User: The target is the archaeal ribonuclease VapC: MTVIDTNVLVYAVLRDSEFNEGARRLLASLERWVVPSIVLYELYWFFREEGYGGEEINAVISSILRSPRTKVVGDGGKYTKRALELTKNPKRFNDMVILATAQDFGRLATYDKKLRRDAERLGIDLLP

The starting nanobody, numbered sequentially, is: QVQLVESGGGLVQAGGSLRLSCAVSGRTDSTDFMGWFRQAPGKEREFVAGIVWFLETTYVADSAKGRFTISRDNAKNSVYLQMDSLKPEDTALYYCAAAEYFRYLAYPRTSGYDYWGQGTQVTVSS

The predicted pose of the binder on its target:
């Protein structure tokens, strides 16, 4: 199963994004999307900063949560603990939580170059 | 230009089933949400069911929950409304509609949809 990073969902939602069609094809190719809770929190704040209204943000997040493909993964402390061990730059803590989650699922979908390099070092398969 | 063509309507006995289809043509990669609406004579057009294409998330009006199922077939570029346990009050002209993303996430409102089909008649006899 594939862990989905925040930017994949952002690009799939933002129709004007250069990567919109690629992100949608990527998601369509996967029967299940492992979505860490922290990704959903990041999506909320991203759209808030983009000027989206509360109803619009709620609808987008709710639509993702209700998708039959979405598997939301909570933490229970496991991924936080692992992320604390991985984190060297505190600004990248959320990325380390996502990376720690991807260690359990074996594959990570992300467009973030730094996160892709981290995943490679840990033997995590990447998409695209 | 997006074009929507409904089919599958007809006359059915109460308790029966019908499957409506909506064929989508044109540049459909620009449509994020597909919906079914219906309009009975003398009444306002009302939301029946909708689907977010790339997420496959579905929404069904309370009057249709448990009876109607919306789905899509990406290969055929089509949306379906499976209607089971039909009642005489389901008699209406059924429209397929499509919307751009976000404007459509206020999804029960007709004003959120950019494209409409001509409709297919469903008549449920008692």
């Amino acid at each position: 199963m594939t862990v989905i990073d925040t930017n994949v969902l952002v690009y799939a939602v933002l129709r004007d994004s250069e990567f919109n069609e690629g992100a949608r094809r990527l998601l369509a190719s996967l029967e299940r999307w492992v979505v860490p809770s922290i990704v959903l929190y990041e999506l909320y704040w991203f759209f808030r900063e983009e000027g989206y209204g509360g109803e619009e943000i709620n609808a987008v997040i709710s639509s993702i949560l209700r998708s039959p493909r979405t598997k939301v993964v909570g933490d229970g402390g496991k991924y936080t603990k692992r992320a604390l061990e991985l984190t060297k730059n505190p600004k990248r803590f959320n990325d380390m939580v996502i990376l720690a989650t991807a260690q359990d699922f074996g594959r990570l979908a992300t467009y973030d170059k730094k996160l892709r390099r981290d995943a490679e070092r840990l033997g995590i398969d990447l998409l695209p | 230009q997006v074009q929507l063509v409904e089919s599958g309507g007809g006359l059915v006995q109460a308790g029966g089933s019908l499957r409506l289809s909506c064929a989508v043509s044109g540049r459909t990669d620009s449509t994020d949400f597909m919906g079914w609406f219906r309009q009975a004579p003398g009444k306002e057009r009302e939301f029946v069911a909708g689907i977010v294409w790339f997420l496959e998330t579905t929404y069904v009006a309370d009057s249709a929950k448990g009876r109607f199922t919306i789905s899509r077939d990406n290969a055929k570029n089509s949306v379906y409304l499976q209607m089971d346990s039909l009642k005489p009050e389901d008699t209406a002209l059924y429209y397929c509609a499509a919307a751009e993303y976000f404007r459509y996430l206020a999804y029960p409102r007709t004003s959120g949809y950019d494209y409409w089909g001509q409709g297919t008649q469903v008549t449920v006899s008692s």

Reply: The structures and binding outcomes discussed here are all predictions, with no experimental measurements behind them.

User: In what direction, if any, does F54K move binding?

Reply: Sharply downward, by prediction. In the starting design, Phe54 of CDR2 packs against the target's Ala12, Val13 and Arg24, whereas the lysine variant has no reliable pose. A positive charge probably suits neither the nonpolar patch nor the arginine. The starting design remains the parent, the best so far, on which each round builds.

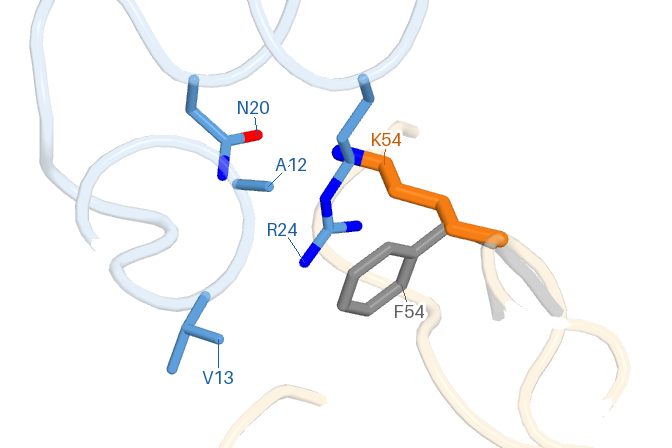
F54K is overlaid on the parent's pose, with the old side chain gray, the new one orange and target Ala12, Val13, Asn20 and Arg24 blue. In every panel, a dashed line is a polar contact in that particular model; the description keeps to bonds found in a majority of the models.

User: Suppose L55V and R109Y are present. Is this a poorer binder?

Reply: Yes, a far poorer one is predicted, so neither is kept. Leu55 in CDR2 nestles against target Trp33, Ser63 and Ile64, with a backbone hydrogen bond to Ser67, while Arg109 in CDR3 makes no steady contact. The variant cannot be placed with confidence. Valine may be too short to fill leucine's space, though its effect is not isolated.

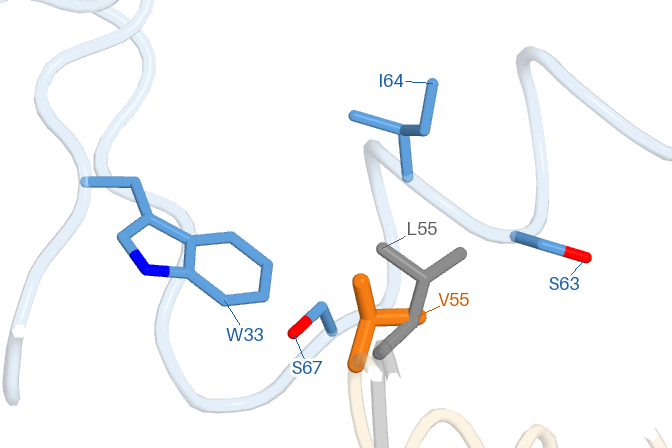
L55V is overlaid on the parent's pose beside target Trp33, Ser63, Ile64 and Ser67.

User: With T31V, does the binder become less sticky?

Reply: No, it is predicted to be stickier, and it becomes the parent. This CDR1 position only grazes target Arg15, before and after. In CDR3, Tyr101 loses its packing against target Val13 and Val60, and Phe102 loses Val13. These contacts do not explain the gain.

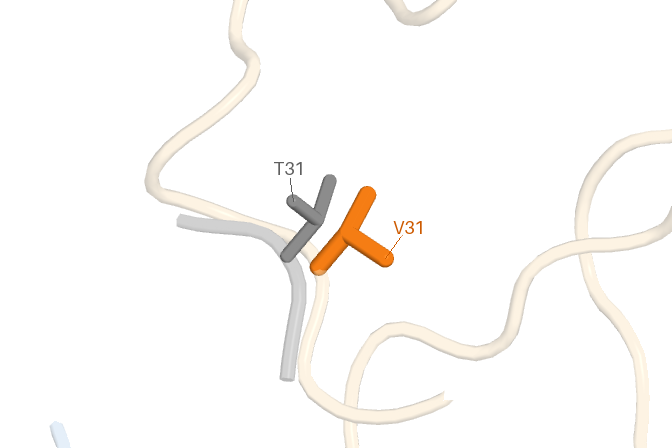
T31V is shown with no target residue near enough to draw.

User: Are E56G, F102Y and Y107R together expected to increase affinity?

Reply: No, a large decrease is expected, and the parent stays. Its Glu56 in CDR2 rests on target Pro68 and forms a salt bridge with Arg69. In CDR3, Phe102 lies against target Val60 and Ser63, and Tyr107 has no lasting contact. No dependable pose emerges for the variant. Glycine removes the salt bridge and may loosen the loop, but any of the substitutions could contribute.

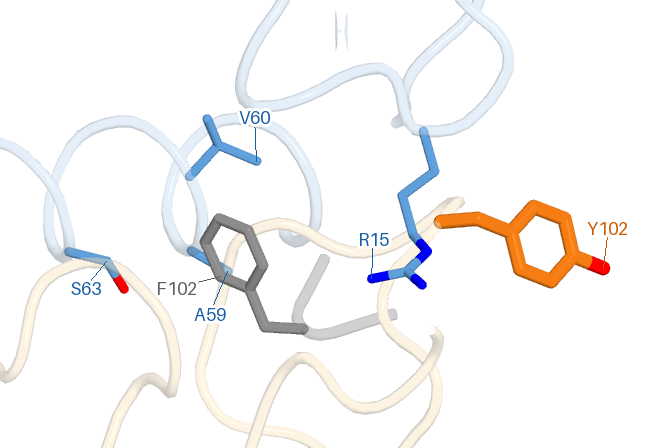
F102Y is overlaid on the parent's pose near target Arg15, Ala59, Val60 and Ser63.

User: Which way, if any, do S30Y and F54Y move binding?

Reply: Far downward in the prediction, so both are dropped. Ser30 in CDR1 only brushes target Arg15, while the binder's Phe54 sits against target Ala12, Val13 and Arg24. The variant's placement is uncertain. Tyrosine's hydroxyl may fit that largely nonpolar site badly, or the added bulk at position 30 may interfere.

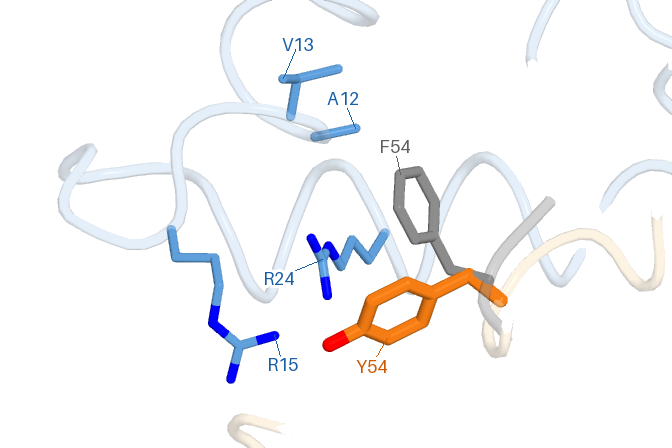
F54Y is overlaid on the parent's pose beside target Ala12, Val13, Arg15 and Arg24.

User: Suppose the binder carries F54H and Y107E. Does it bind more poorly?

Reply: Yes, much more poorly as modelled, and the parent is unchanged. Histidine puts a more polar ring where Phe54 meets target Ala12, Val13 and Arg24, and the binder's Tyr107 has no steady contact to lose. Again there is no trustworthy pose. This fits a preference for a nonpolar residue at 54, although the new charge at 107 may also matter.

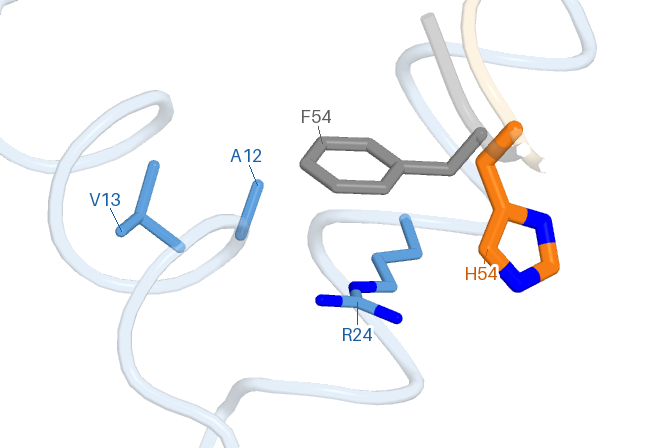
F54H is overlaid on the parent's pose beside target Ala12, Val13 and Arg24.

User: With D29W, F102S and R103N, is the binder less sticky?

Reply: No, it is predicted to be about equally sticky, so the parent stays. In CDR1, Asp29's backbone hydrogen bond to target Arg15 gives way to Trp29 packing against Glu21, Arg24, Arg25 and Ala28, with a backbone bond to Arg24. In CDR3, Ser102 gives up target Val60 and Ser63, and Asn103 merely skims target Glu56, where arginine leaned on Tyr52.

Elsewhere, binder Tyr104 takes over target Val60 and Ser63, binder Phe54 gains target Leu27, and binder Tyr59 loses target Arg66. Gains and losses plausibly cancel.

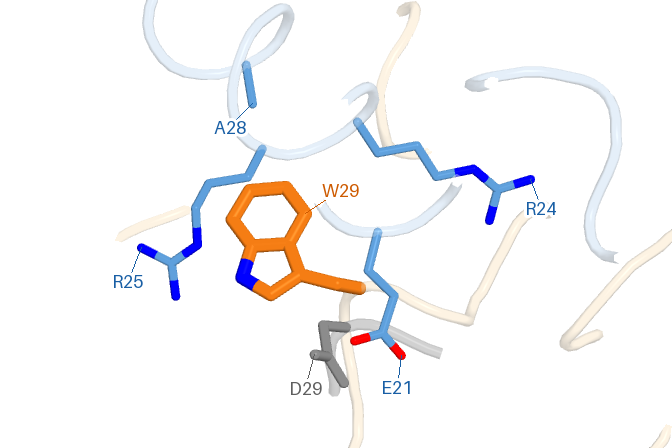
D29W is shown by target Glu21, Arg24, Arg25 and Ala28, with the parent overlaid on the new pose.

User: Are E100L and Y101N expected to raise affinity?

Reply: Yes, an increase is expected, and both CDR3 substitutions enter the parent. Position 100 has only a glancing contact with target Arg15 either way, and Asn101 loses the packing that tyrosine had against that arginine. The contacts offer no clear reason for the improvement, and neither substitution can be credited alone.

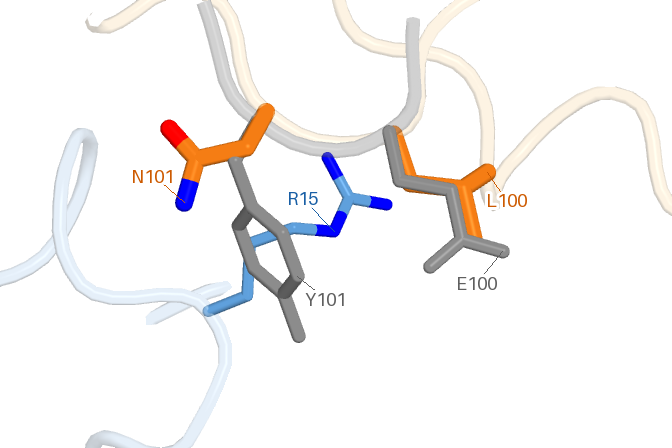
E100L and Y101N are shown beside target Arg15.

User: In what direction, if any, does F54L move binding?

Reply: Downward, by prediction, so the parent keeps Phe54. Leucine leaves target Ala12 and Val13, stays against Arg24, and reaches Leu27, Ala28 and Trp33, with a backbone hydrogen bond to Arg69. Meanwhile, binder Asp32 and Phe102 lose their packing against target Arg15 and Val60 respectively, and binder Arg103 loses its salt bridge to target Glu56. Leucine seems to find another nonpolar seat at a cost to the other loops.

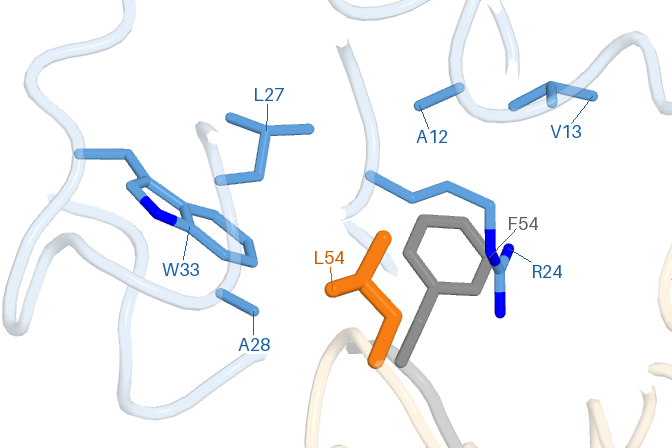
F54L is shown among target Ala12, Val13, Arg24, Leu27, Ala28 and Trp33.

User: Suppose E56R, Y59L and F102I are present. Is the binder poorer?

Reply: Yes, far poorer in the prediction, and none is retained. In the parent's CDR2, Glu56 pairs with target Arg69, and Tyr59 hydrogen-bonds to target Ser63 and lies along Arg66. Its Phe102 covers target Val13, Val60 and Ser63. The variant finds no convincing pose. Repulsion between the new arginine and target Arg69 is plausible, but cannot be separated from the other changes.

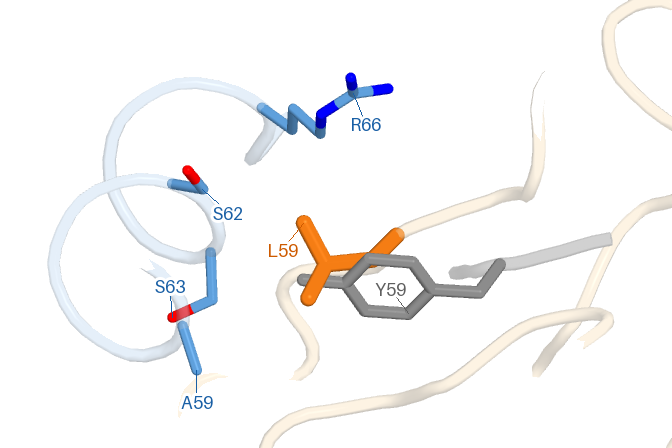
Y59L is shown near target Ala59, Ser62, Ser63 and Arg66.

User: Does A99I make the binder less sticky?

Reply: Yes, less sticky as computed, so it is set aside. Neither residue at this CDR3 position steadily touches the target. Binder Tyr104 gains contact with target Tyr52 and Glu56, but binder Phe102 loses target Val60, and binder Arg103 loses its salt bridge to target Glu56. The bulkier side chain may act indirectly, by reshaping the loop.

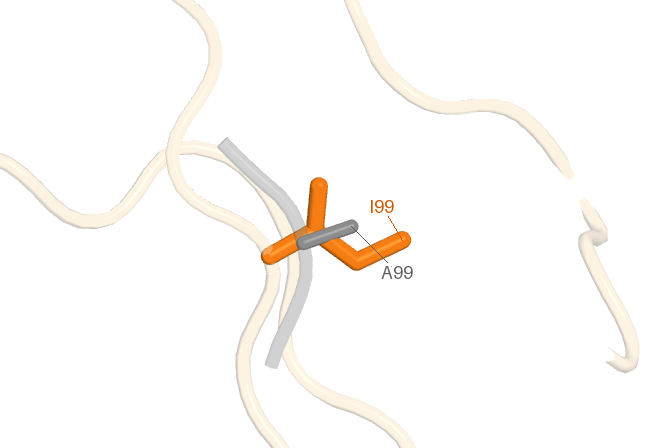
A99I is shown with no target residue close enough to draw.

User: Are F54L, E56L and T110P expected to increase affinity?

Reply: Yes, an increase is expected, and this becomes the parent. Leu54 trades target Ala12 and Val13 for Ala28, keeps Arg24 and adds a backbone hydrogen bond to Arg69. Leu56 gives up the salt bridge but packs against target Pro68 and Arg69, probably using the arginine's nonpolar stem. Position 110 in CDR3 has no steady contact either way.

Binder Asp29 and Val31 gain backbone bonds to target Arg24, and binder Leu55 gains packing against target Ser67. The binder's Asp32, Thr57 and Tyr59 give up some contact with target Arg15, Ser67 and Ser63 respectively. Since F54L alone sets the same parent back, E56L, T110P or both appear to make the difference.

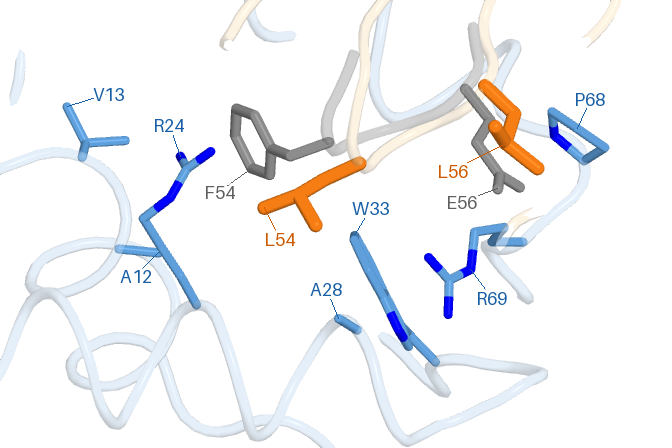
F54L and E56L are shown with target Ala12, Val13, Arg24, Ala28, Trp33, Pro68 and Arg69.

User: Which way, if any, do F102W, Y107I and R109K shift binding?

Reply: Downward, the prediction says, and the parent stands. None of these CDR3 positions holds a steady contact in this parent or the variant. However, binder Arg103 stops packing against target Glu56, and binder Tyr104 comes off target Ala59 and Val60. The substitutions may disturb how the loop presents those side chains.

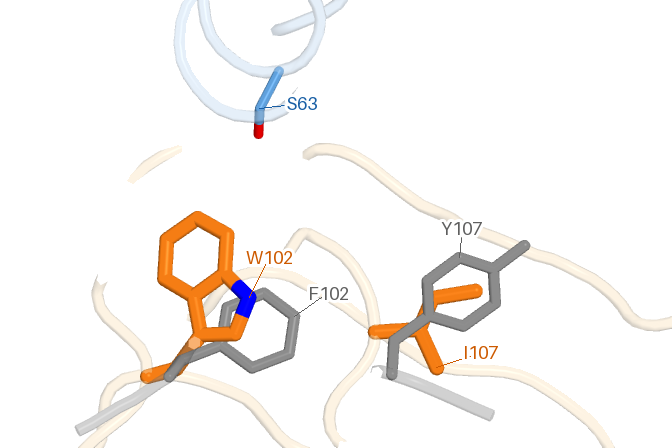
F102W and Y107I are shown with target Ser63.

User: Suppose V52F and Y59Q are introduced. Is this a poorer binder?

Reply: Yes, a poorer one is predicted, so neither CDR2 substitution is kept. Phe52 presses on target Ser63, which valine only grazes, while position 59 stays at the fringe of the interface. Binder Thr57 swaps a hydrogen bond to target Ser63 for one to the Ser67 backbone. Binder Asp29 gains a salt bridge to target Arg25, and binder Arg103 loses packing against target Glu56. Crowding around target Ser63 is one possible cause.

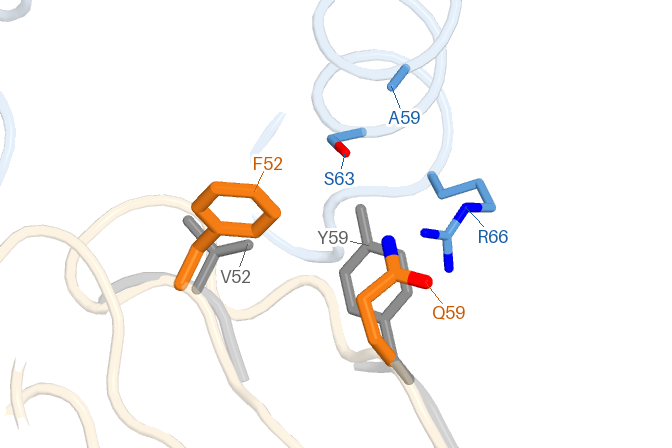
V52F and Y59Q are shown near target Ala59, Ser63 and Arg66.

User: With Y104G, does the binder become less sticky?

Reply: Yes, it is modelled as less sticky, and the parent keeps its tyrosine. That CDR3 ring covers Ala59, Val60 and Ser63 on a target helix, where glycine makes no lasting contact. Binder Thr57 also loses a hydrogen bond to target Ser63. New packing between binder Arg103 and target Tyr52 apparently cannot replace the ring's broad surface.

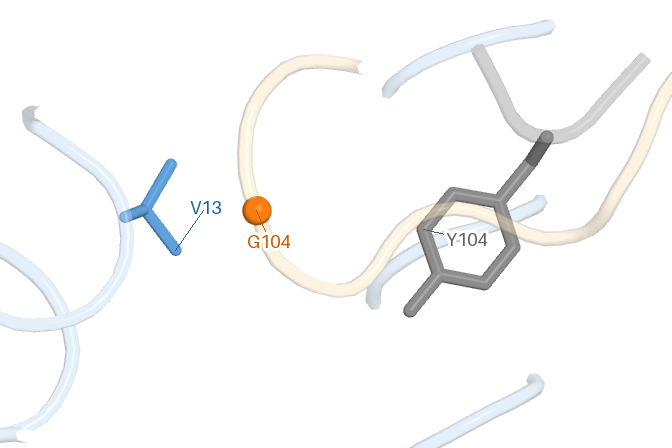
Y104G is shown with target Val13, with the parent overlaid on the new pose.

User: Is A99I expected to increase the affinity of the current parent?

Reply: No, essentially no change is expected, and Ala99 stays. The position again has no steady target contact, but this time no contacts shift elsewhere. Its earlier cost therefore seems to depend on the surrounding sequence.

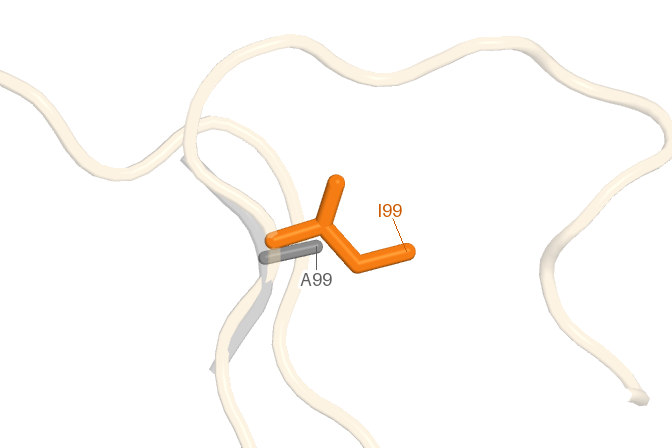
A99I is shown with no target residue within drawing distance.

User: Which design is best overall?

Reply: The one carrying T31V, F54L, E56L, E100L, Y101N and T110P. It is predicted to bind far better than the start, with a confidently modelled interface.

Its sequence is: QVQLVESGGGLVQAGGSLRLSCAVSGRTDSVDFMGWFRQAPGKEREFVAGIVWLLLTTYVADSAKGRFTISRDNAKNSVYLQMDSLKPEDTALYYCAAALNFRYLAYPRPSGYDYWGQGTQVTVSS

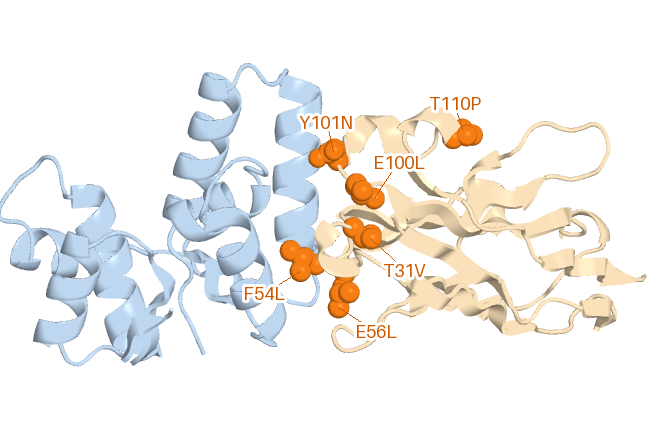
The whole final complex shows the target in pale blue and the binder in pale orange, with side chains that differ from the start as orange spheres.

User: What does this target want from a binder?

Reply: The predictions favor a nonpolar stretch in CDR2: Leu54 against target Arg24 and Ala28, Leu55 against target Trp33 and Ile64, and Leu56 against target Pro68 and Arg69. Leucine at 54 comes out ahead of phenylalanine only in the company of E56L and T110P. Beside these, the small polar Thr57 hydrogen-bonds to target Ser63, and the loop makes backbone bonds to target Arg66, Ser67 and Arg69.

In CDR1, the favored design has an acidic Asp32 pairing with target Arg15 and Arg24, supported by backbone bonds from positions 29 to 31. In CDR3, it has Tyr104's ring over target Ala59, Val60 and Ser63, and Leu105 against target Glu55 and Glu56. Its basic Arg103 also pairs with target Glu56, a contact weakened in several poorer variants.

The predictions argue against lysine at binder position 54 and glycine at 104. Less certainly, because other substitutions accompany them, they also disfavor polar rings at 54, a shorter side chain at 55, glycine or arginine at 56, and added bulk at 52.